User: The target is a DUF3299 domain-containing protein from Burkholderiales.

Target sequence: MPASASLLTRRRWFQCSTAALMGMNASWLHAASFEKLDWEALVPADWDPMQSFSNLQDLANLPDTDPRVAKLYEQMRKVWDEAPTVAALEGKNIRIPGYVVPLEGDRQGMSEFLLVPYFGACIHSPPPPANQIIHVTTSKPVRGFESMSAVWVSGRLGLNRKHSEMGVSGYLLQAEKVQAYKE

Starting minibinder: MEIKYFLEKAQKFKNNREIYFIFMMSILDIYILEQELQNPDLSPEERARIEEELEEEIQKLEEFFEMMEAAQQ

Folding the sequences together gives this model.
């Protein structure tokens, strides 16, 4: 398993505090009942992309011009963009923290964005693998968040591979709530 | 630009395989742009565009190193 470099979270116990044990007033509590998911859980246990690229250290010996480098880069991108997803996660109600990469919005706010596990992803570096990028959609634009804002996103997770200029996401999260990450 | 400088800097992250892989892709982007600039047949407009892109990629990579170094603390 590749180790995640997530700066947002340590694994935390999701506290279950339910009034539902006491009665029928469950509508708001059900909407807030999202299981915290770690970014590591999005990666299939048997996926090891580094196996195909064990000799990256040899890049130090590159001549000034080598036409093979463009093909190597394309192969690395392909492995990342085709990164497999975890089928069992389809349809789960989750919450996950990450950094915002805006995709779509207007004066009313942001309606589509990518969520990524570390600061700078997609903006200051090539994108993470597709299983470490979540395409988030909101039914109403959200305000108060900009590029690289740290947020919690709560919603229904699905498997959906989508290409954008900022990267390839392997998951779609139909957000019910986007809120600032505290600390 | 000497990619050897960036390759040496990336070594401190080799134990984080995902981040290391991403550094390698960033370094290859720079290599490819520098290689394109070796083409003597580039028009002045094409050369200017590639030089601007190269400067942007170098700046992004340097900022990314700073971000990842800060994250290790």
């Amino acid at each position: 398993m590749p180790a995640s470099a997530s700066l947002l979270t340590r694994r935390r116990w999701f506290q279950c505090s339910t009034a539902a044990l006491m009665g029928m007033n469950a509508s708001w509590l059900h909407a807030a009942s999202f299981e915290k998911l770690d970014w590591e859980a999005l990666v299939p246990a048997d996926w090891d992309p580094m196996q195909s690229f064990s000799n990256l250290q040899d890049l130090a010996n590159l001549p000034d011009t080598d036409p093979r480098v463009a093909k190597l880069y394309e192969q690395m991108r392909k492995v990342w963009d085709e990164a497999p997803t975890v089928a069992a996660l389809e349809g789960k109600n989750i919450r996950i923290p990450g950094y915002v990469v805006p995709l779509e919005g207007d004066r009313q706010g942001m309606s589509e964005f990518l969520l990524v596990p570390y600061f700078g992803a997609c903006i200051h570096s090539p994108p993470p693998p597709a299983n470490q990028i979540i395409h988030v959609t909101t039914s109403k634009p959200v305000r108060g968040f900009e590029s690289m804002s740290a947020v919690w996103v709560s919603g229904r997770l699905g498997l959906n591979r989508k290409h954008s200029e900022m990267g390839v996401s392997g998951y779609l999260l139909q957000a019910e709530k986007v809120q600032a990450y505290k600390e | 630009m000497e990619i050897k400088y960036f390759l040496e800097k990336a070594q401190k992250f080799k134990n984080n395989r995902e981040i290391y892989f991403i550094f390698m892709m960033s370094i290859l982007d720079i290599y490819i742009l520098e290689q394109e600039l070796q083409n003597p047949d580039l028009s002045p407009e094409e050369r200017a565009r590639i030089e601007e892109e190269l400067e942007e990629e170098i700046q992004k990579l340097e900022e990314f190193f700073e971000m990842m170094e800060a994250a290790q603390q």

Expert: All structures and binding effects here come from modelling, and none has been checked by experiment.

User: The first mutant combines L28F and E63Q. Binder Leu28 sits against the target's Leu59, Val69, Leu72 and Tyr73, while Glu63 hydrogen-bonds to target His124. What happens?

Expert: It is a far poorer predicted binder than the starting design, with no reliable placement on the target. Phenylalanine may crowd a site that fits leucine, but the two replacements cannot be separated.

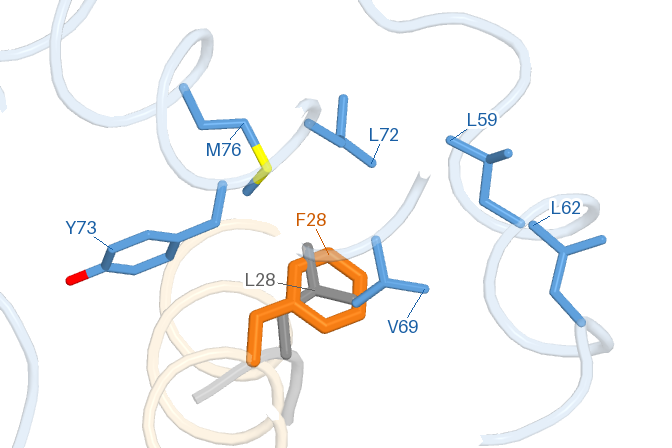
L28F among target Leu59, Val69, Leu72 and Tyr73, with the old side chain gray, the new one orange and target residues blue. Here and below, any dashes link polar atoms that lie close in one sampled model; only those that persist from model to model count as bonds in the text.

User: What about S26N, where the serine touches the target's Pro126?

Expert: This is a poorer predicted binder than the start. Asn26 still touches Pro126, but binder Arg17, Glu18 and Ile19 lose contact with target Met50, Pro129 and Tyr118, respectively. The larger side chain may nudge helix 2 out of position.

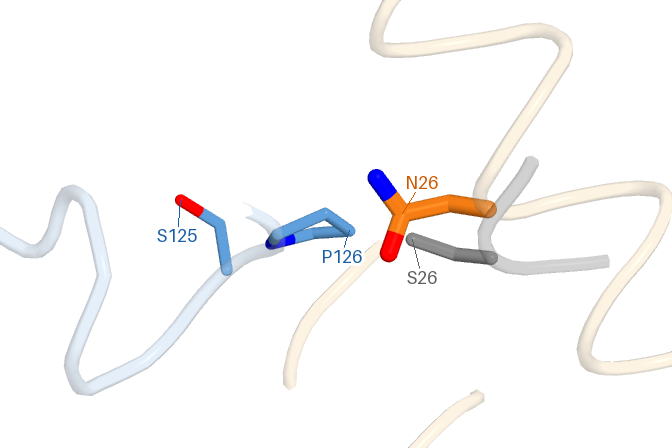
S26N beside target Ser125 and Pro126.

User: Next come Q35D and A71L. Gln35 touches target Thr65 and hydrogen-bonds to the backbone of Asp66; Ala71 has no consistent partner.

Expert: The pair gives a poorer predicted binder, so the starting design stays. Leu71 reaches target Thr9, while Asp35 keeps Thr65 but loses the hydrogen bond. A shorter, negative side chain may suit this acidic loop badly, though Leu71 could also contribute.

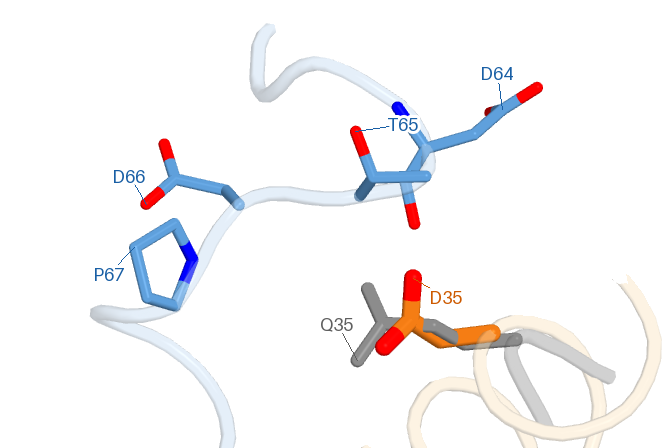
Q35D near target Asp64, Thr65 and Asp66.

User: And I22D? The isoleucine rests against the target's Tyr118.

Expert: That mutant is a much poorer predicted binder, and its position on the target is uncertain. Burying a charge among aromatic and proline rings is probably costly.

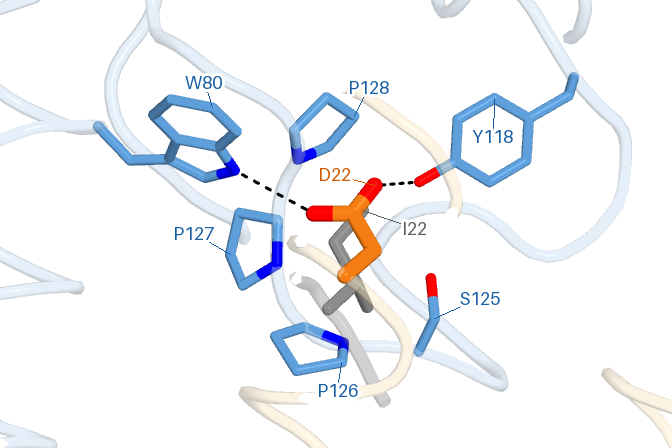
I22D with target Trp80, Tyr118, Pro126 and Pro127.

User: M25L changes a helix 2 methionine surrounded by target Tyr73, Met76, Arg77, Trp80 and Pro126. How does it fare?

Expert: It is a better predicted binder and becomes the current lead. Leu25 keeps those neighbours except Trp80. Leucine is less flexible and favors helices, so it may fill this hydrophobic site at a smaller cost in ordering.

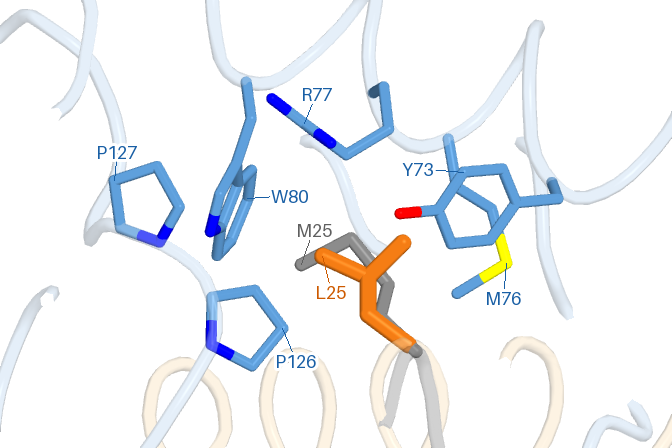
M25L among target Tyr73, Met76, Arg77, Trp80 and Pro126.

User: On that lead, what does M67Q do? Met67, in helix 3, contacts the target's Phe119 and His124.

Expert: The result is a far poorer predicted binder, lacking a dependable bound arrangement. In this sequence, methionine's nonpolar contact with those rings may be needed to hold helix 3 in place.

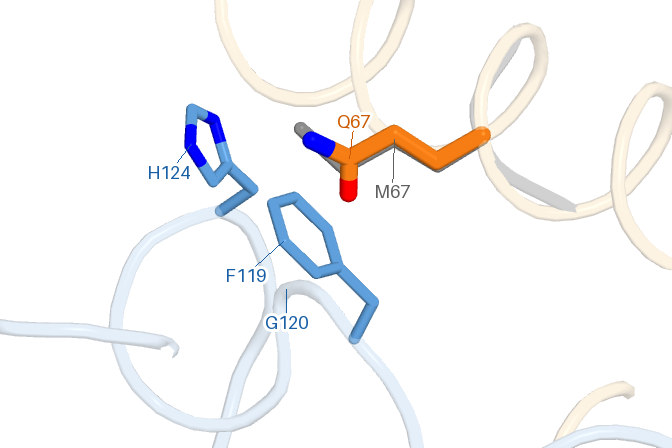
M67Q laid onto the earlier design's pose, near target Phe119 and His124.

User: Take R17H, L28F and F64I together. Arg17 forms a salt bridge with target Asp48, Leu28 lies in the patch around target Leu72, and Phe64 meets target Tyr118, His124 and Ser125.

Expert: Again the mutant is a much poorer predicted binder, and no convincing complex emerges. L28F has now appeared in two such mutants, but never alone. Removing the positive charge at 17 or the ring at 64 could matter as much.

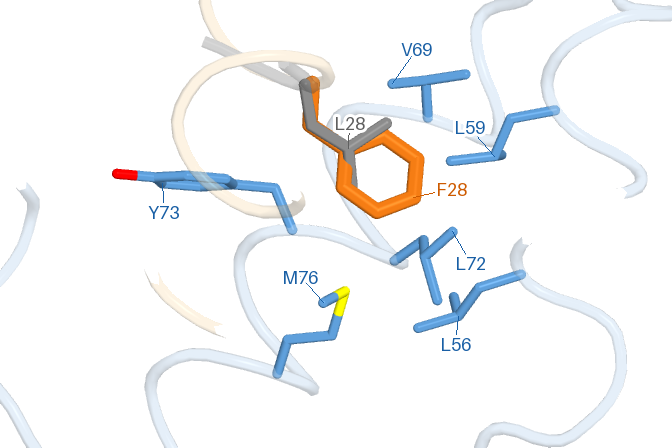
L28F laid onto the earlier design's pose, among target Leu59, Val69, Leu72 and Tyr73.

User: How about F21Y, L61E and E63R? Phe21 nestles among target Met50, Phe53, Met76 and Trp80. Leu61 grazes target His124, to which Glu63 hydrogen-bonds.

Expert: Together they make a far poorer predicted binder whose placement is unresolved. A buried hydroxyl at 21 or altered charges near His124 are plausible causes, with neither singled out.

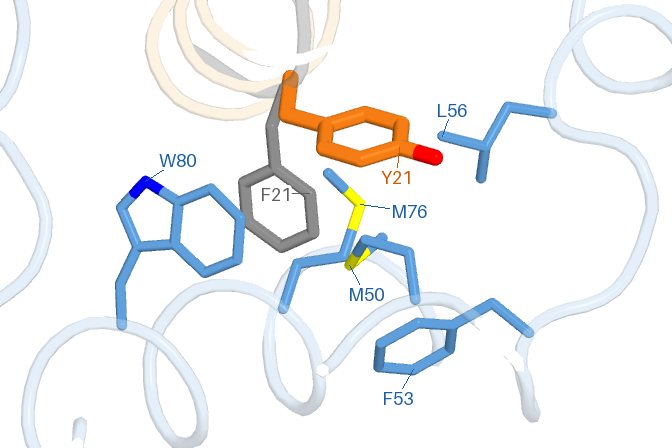
F21Y among target Met50, Phe53, Met76 and Trp80.

User: Now K60M, F64V and A71G. Lys60 touches target His124, Phe64 sits by target Tyr118, His124 and Ser125, and Ala71 makes no lasting contact.

Expert: This too is a much poorer predicted binder, without a trustworthy pose, so the M25L design remains the current lead. Valine and glycine both favor helices weakly, and valine covers less surface than phenylalanine, so helix 3 may lose both stability and contact.

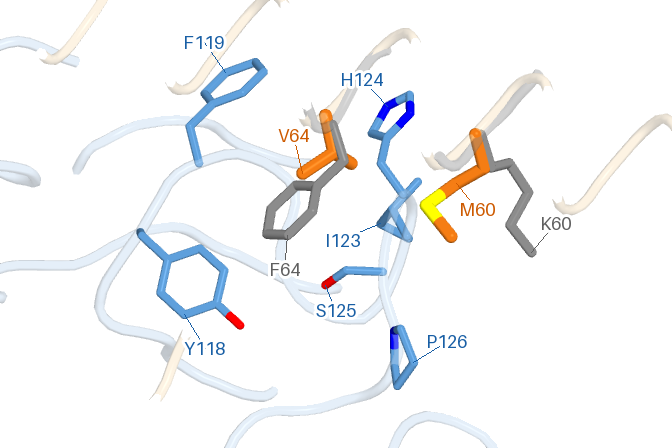
K60M and F64V laid onto the earlier design's pose, near target Tyr118, His124 and Ser125.

User: What of E18M with I22Q? In the current lead, Glu18 touches target Trp80 and Pro129, and Ile22 touches Trp80 and Tyr118.

Expert: A better predicted binder results, and both replacements carry forward. Met18 adds contacts with target Trp47 and Gln132. Gln22 hydrogen-bonds to Trp80 and the backbone of target Pro126 and Pro127. A neutral amide can apparently satisfy polar groups here without aspartate's charge, although methionine's nonpolar contacts may share the credit.

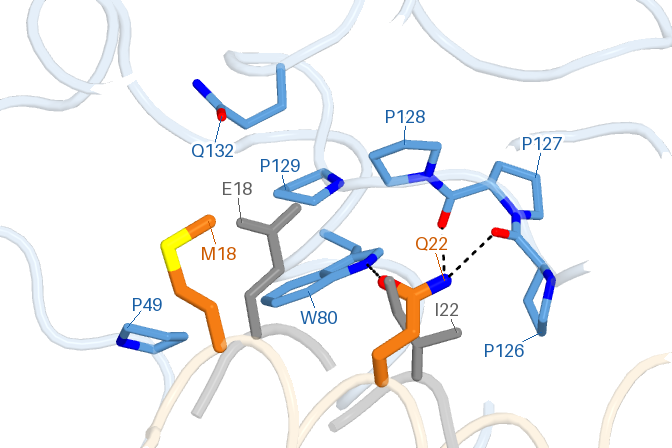
E18M and I22Q near target Trp80, Pro126, Pro127, Pro129 and Gln132.

User: Then F21L and D29A? Phe21 now contacts target Pro49, Met50, Phe53, Met76, Val79 and Trp80, and Asp29 leans on target Tyr73.

Expert: The mutant is about as good a predicted binder as the current lead, which stays. Leu21 retains only Pro49, Met50 and Trp80, and Ala29 just brushes Tyr73. Either both replacements are tolerated, or removing the charge at 29 offsets a less filled pocket at 21.

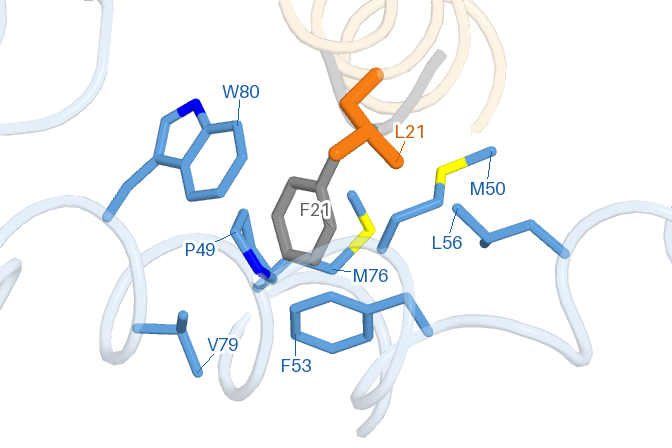
F21L with target Pro49, Met50, Phe53, Met76, Val79 and Trp80.

User: Y20S removes a ring that touches the target's Met50. Does that matter?

Expert: It is neither a better nor a poorer predicted binder, and is not kept. Ser20 skims target Leu56, while binder Met24 picks up target Met50, Asn55 and Leu59, perhaps compensating for the ring.

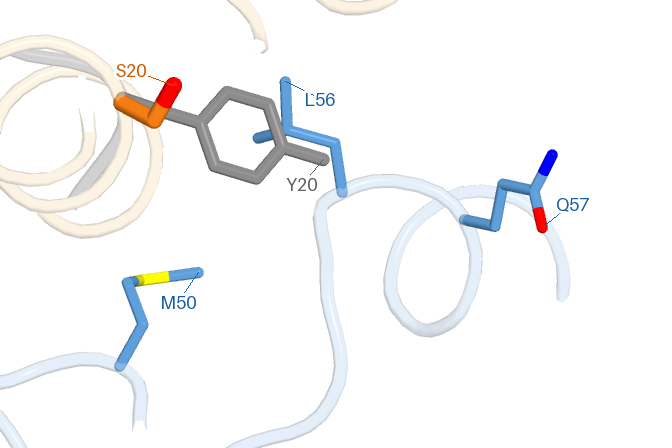
Y20S near target Met50, Leu56 and Gln57.

User: What about D29Y on its own, at that aspartate beside target Tyr73?

Expert: This one is a better predicted binder and takes over as the current lead. Tyr29 touches both Tyr73 and target Ser125, and binder Leu25 regains contact with target Pro126. The large, uncharged ring probably spans the gap between the target's helix and loop, which aspartate and alanine are too short to do.

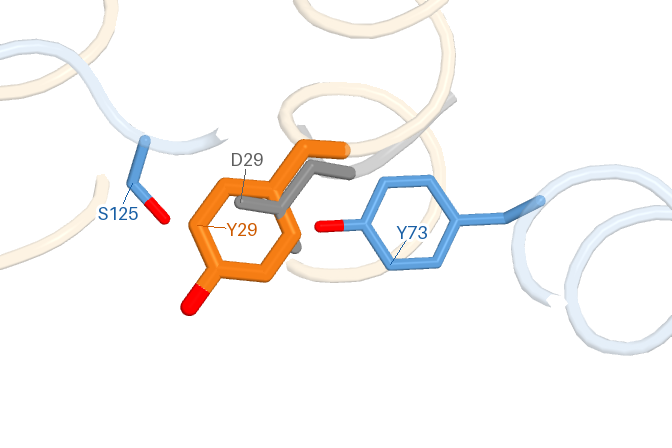
D29Y with target Tyr73 and Ser125.

User: Next are K60A, F64Y and M67Q. Lys60 touches target His124 and hydrogen-bonds to the backbone of Ile123, Phe64 contacts target Tyr118, and Met67 contacts target Phe119.

Expert: The combination is a better predicted binder, so all three enter the current lead. Ala60 still touches His124, Tyr64 keeps Tyr118, and Gln67 stays against Phe119 while hydrogen-bonding to its backbone. M67Q alone gave a far poorer predicted binder earlier, so its effect seems to depend on its companions or on the intervening replacements. None of the three can be credited individually.

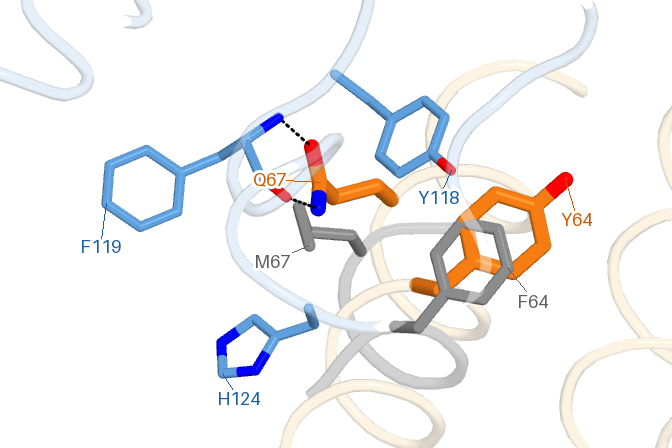
M67Q and F64Y near target Tyr118, Phe119 and His124.

User: And E56L, where the glutamate only grazes the target's His124?

Expert: That is an equally good predicted binder, and the current lead stands. Leu56 is just as marginal to His124, so the position probably lies too far out for its chemistry to count.

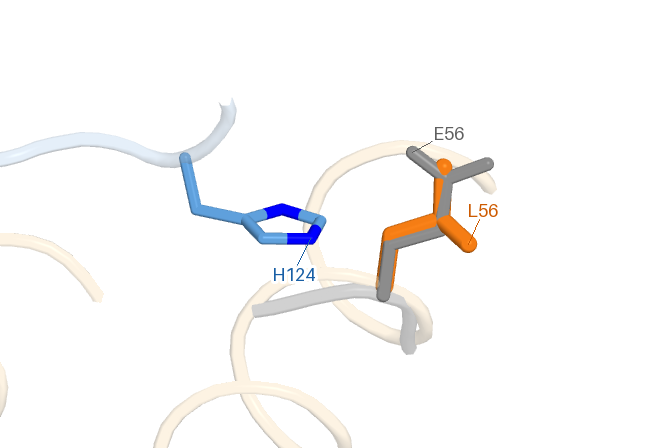
E56L near target His124.

User: Consider Q11K with Q22V. Gln11, in helix 1, hydrogen-bonds to target Gln57, and Gln22 bonds to target Trp80 and the backbone of Pro126 and Pro127.

Expert: They yield a poorer predicted binder and are dropped. Lys11 still touches Gln57 and Val22 still touches Trp80, but both side chains lose their hydrogen bonds. This fits a useful role for the amide at 22, though Q11K may explain some of the decline.

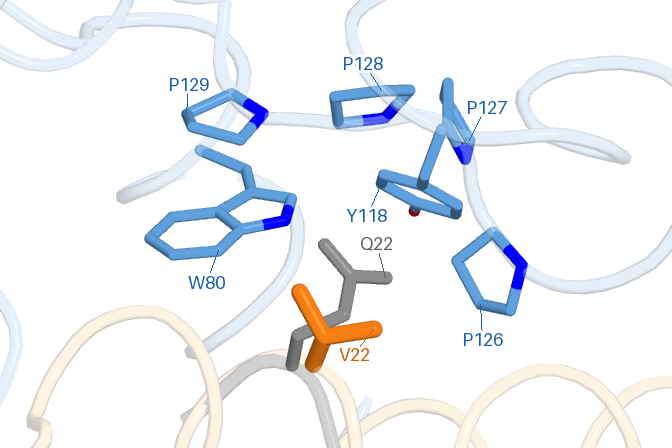
Q22V with target Trp80, Pro126 and Pro127.

User: What does R17K do? Arg17 now lies against the target's Asp48 and Met50.

Expert: The mutant is a comparable predicted binder, so arginine stays. Lys17 keeps both contacts and forms a salt bridge with Asp48. Such a bridge may add little when it competes with water.

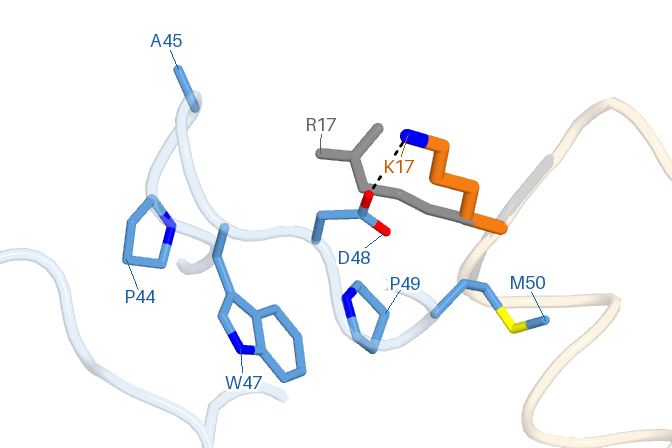
R17K beside target Asp48 and Met50.

User: Which design is best overall?

Expert: The one carrying E18M, I22Q, M25L, D29Y, K60A, F64Y and M67Q. It is a far better predicted binder than the start, and its interface is modelled with confidence.

Final sequence: MEIKYFLEKAQKFKNNRMIYFQFMLSILYIYILEQELQNPDLSPEERARIEEELEEEIQALEEYFEQMEAAQQ

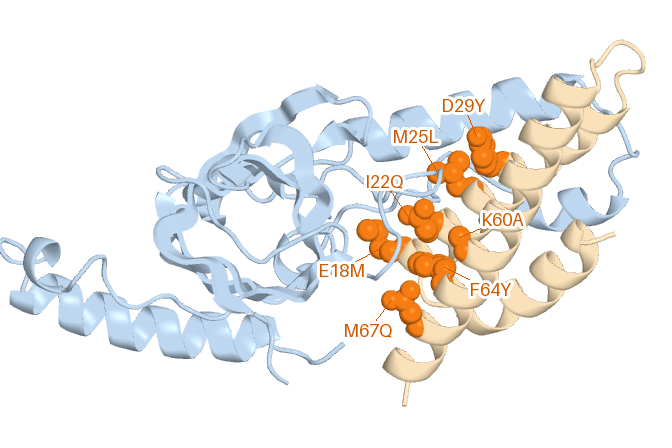
The whole final complex, with the target pale blue, the binder pale orange and side chains that differ from the start as orange spheres.

User: So what does this target want from a binder?

Expert: The predictions favor a nonpolar face on helix 2, with binder Phe21, Leu25, Leu28 and Ile32 covering the target's surface from Val69 to Trp80, and Met18 reaching target Trp47. Leucine is preferred to methionine at 25, and tyrosine to aspartate at 29, beside target Tyr73 and Ser125.

They also favor neutral hydrogen-bonding side chains around that face: binder Gln22 at target Trp80 and the proline-rich loop, Gln35 at the backbone of target Asp66, and possibly Gln11 at target Gln57. On helix 3, an aromatic residue at 64 appears to suit target Tyr118, while glutamine at 67 is favored only in the later combination. Binder positions 20 and 56 tolerate the changes tried, and 17 accepts arginine or lysine.

The clearest things to avoid are aspartate at 22 and asparagine at 26. Phenylalanine at 28, tyrosine at 21, aspartate at 35 and valine or isoleucine at 64 also look unfavorable in the predictions, though each appears only alongside other replacements.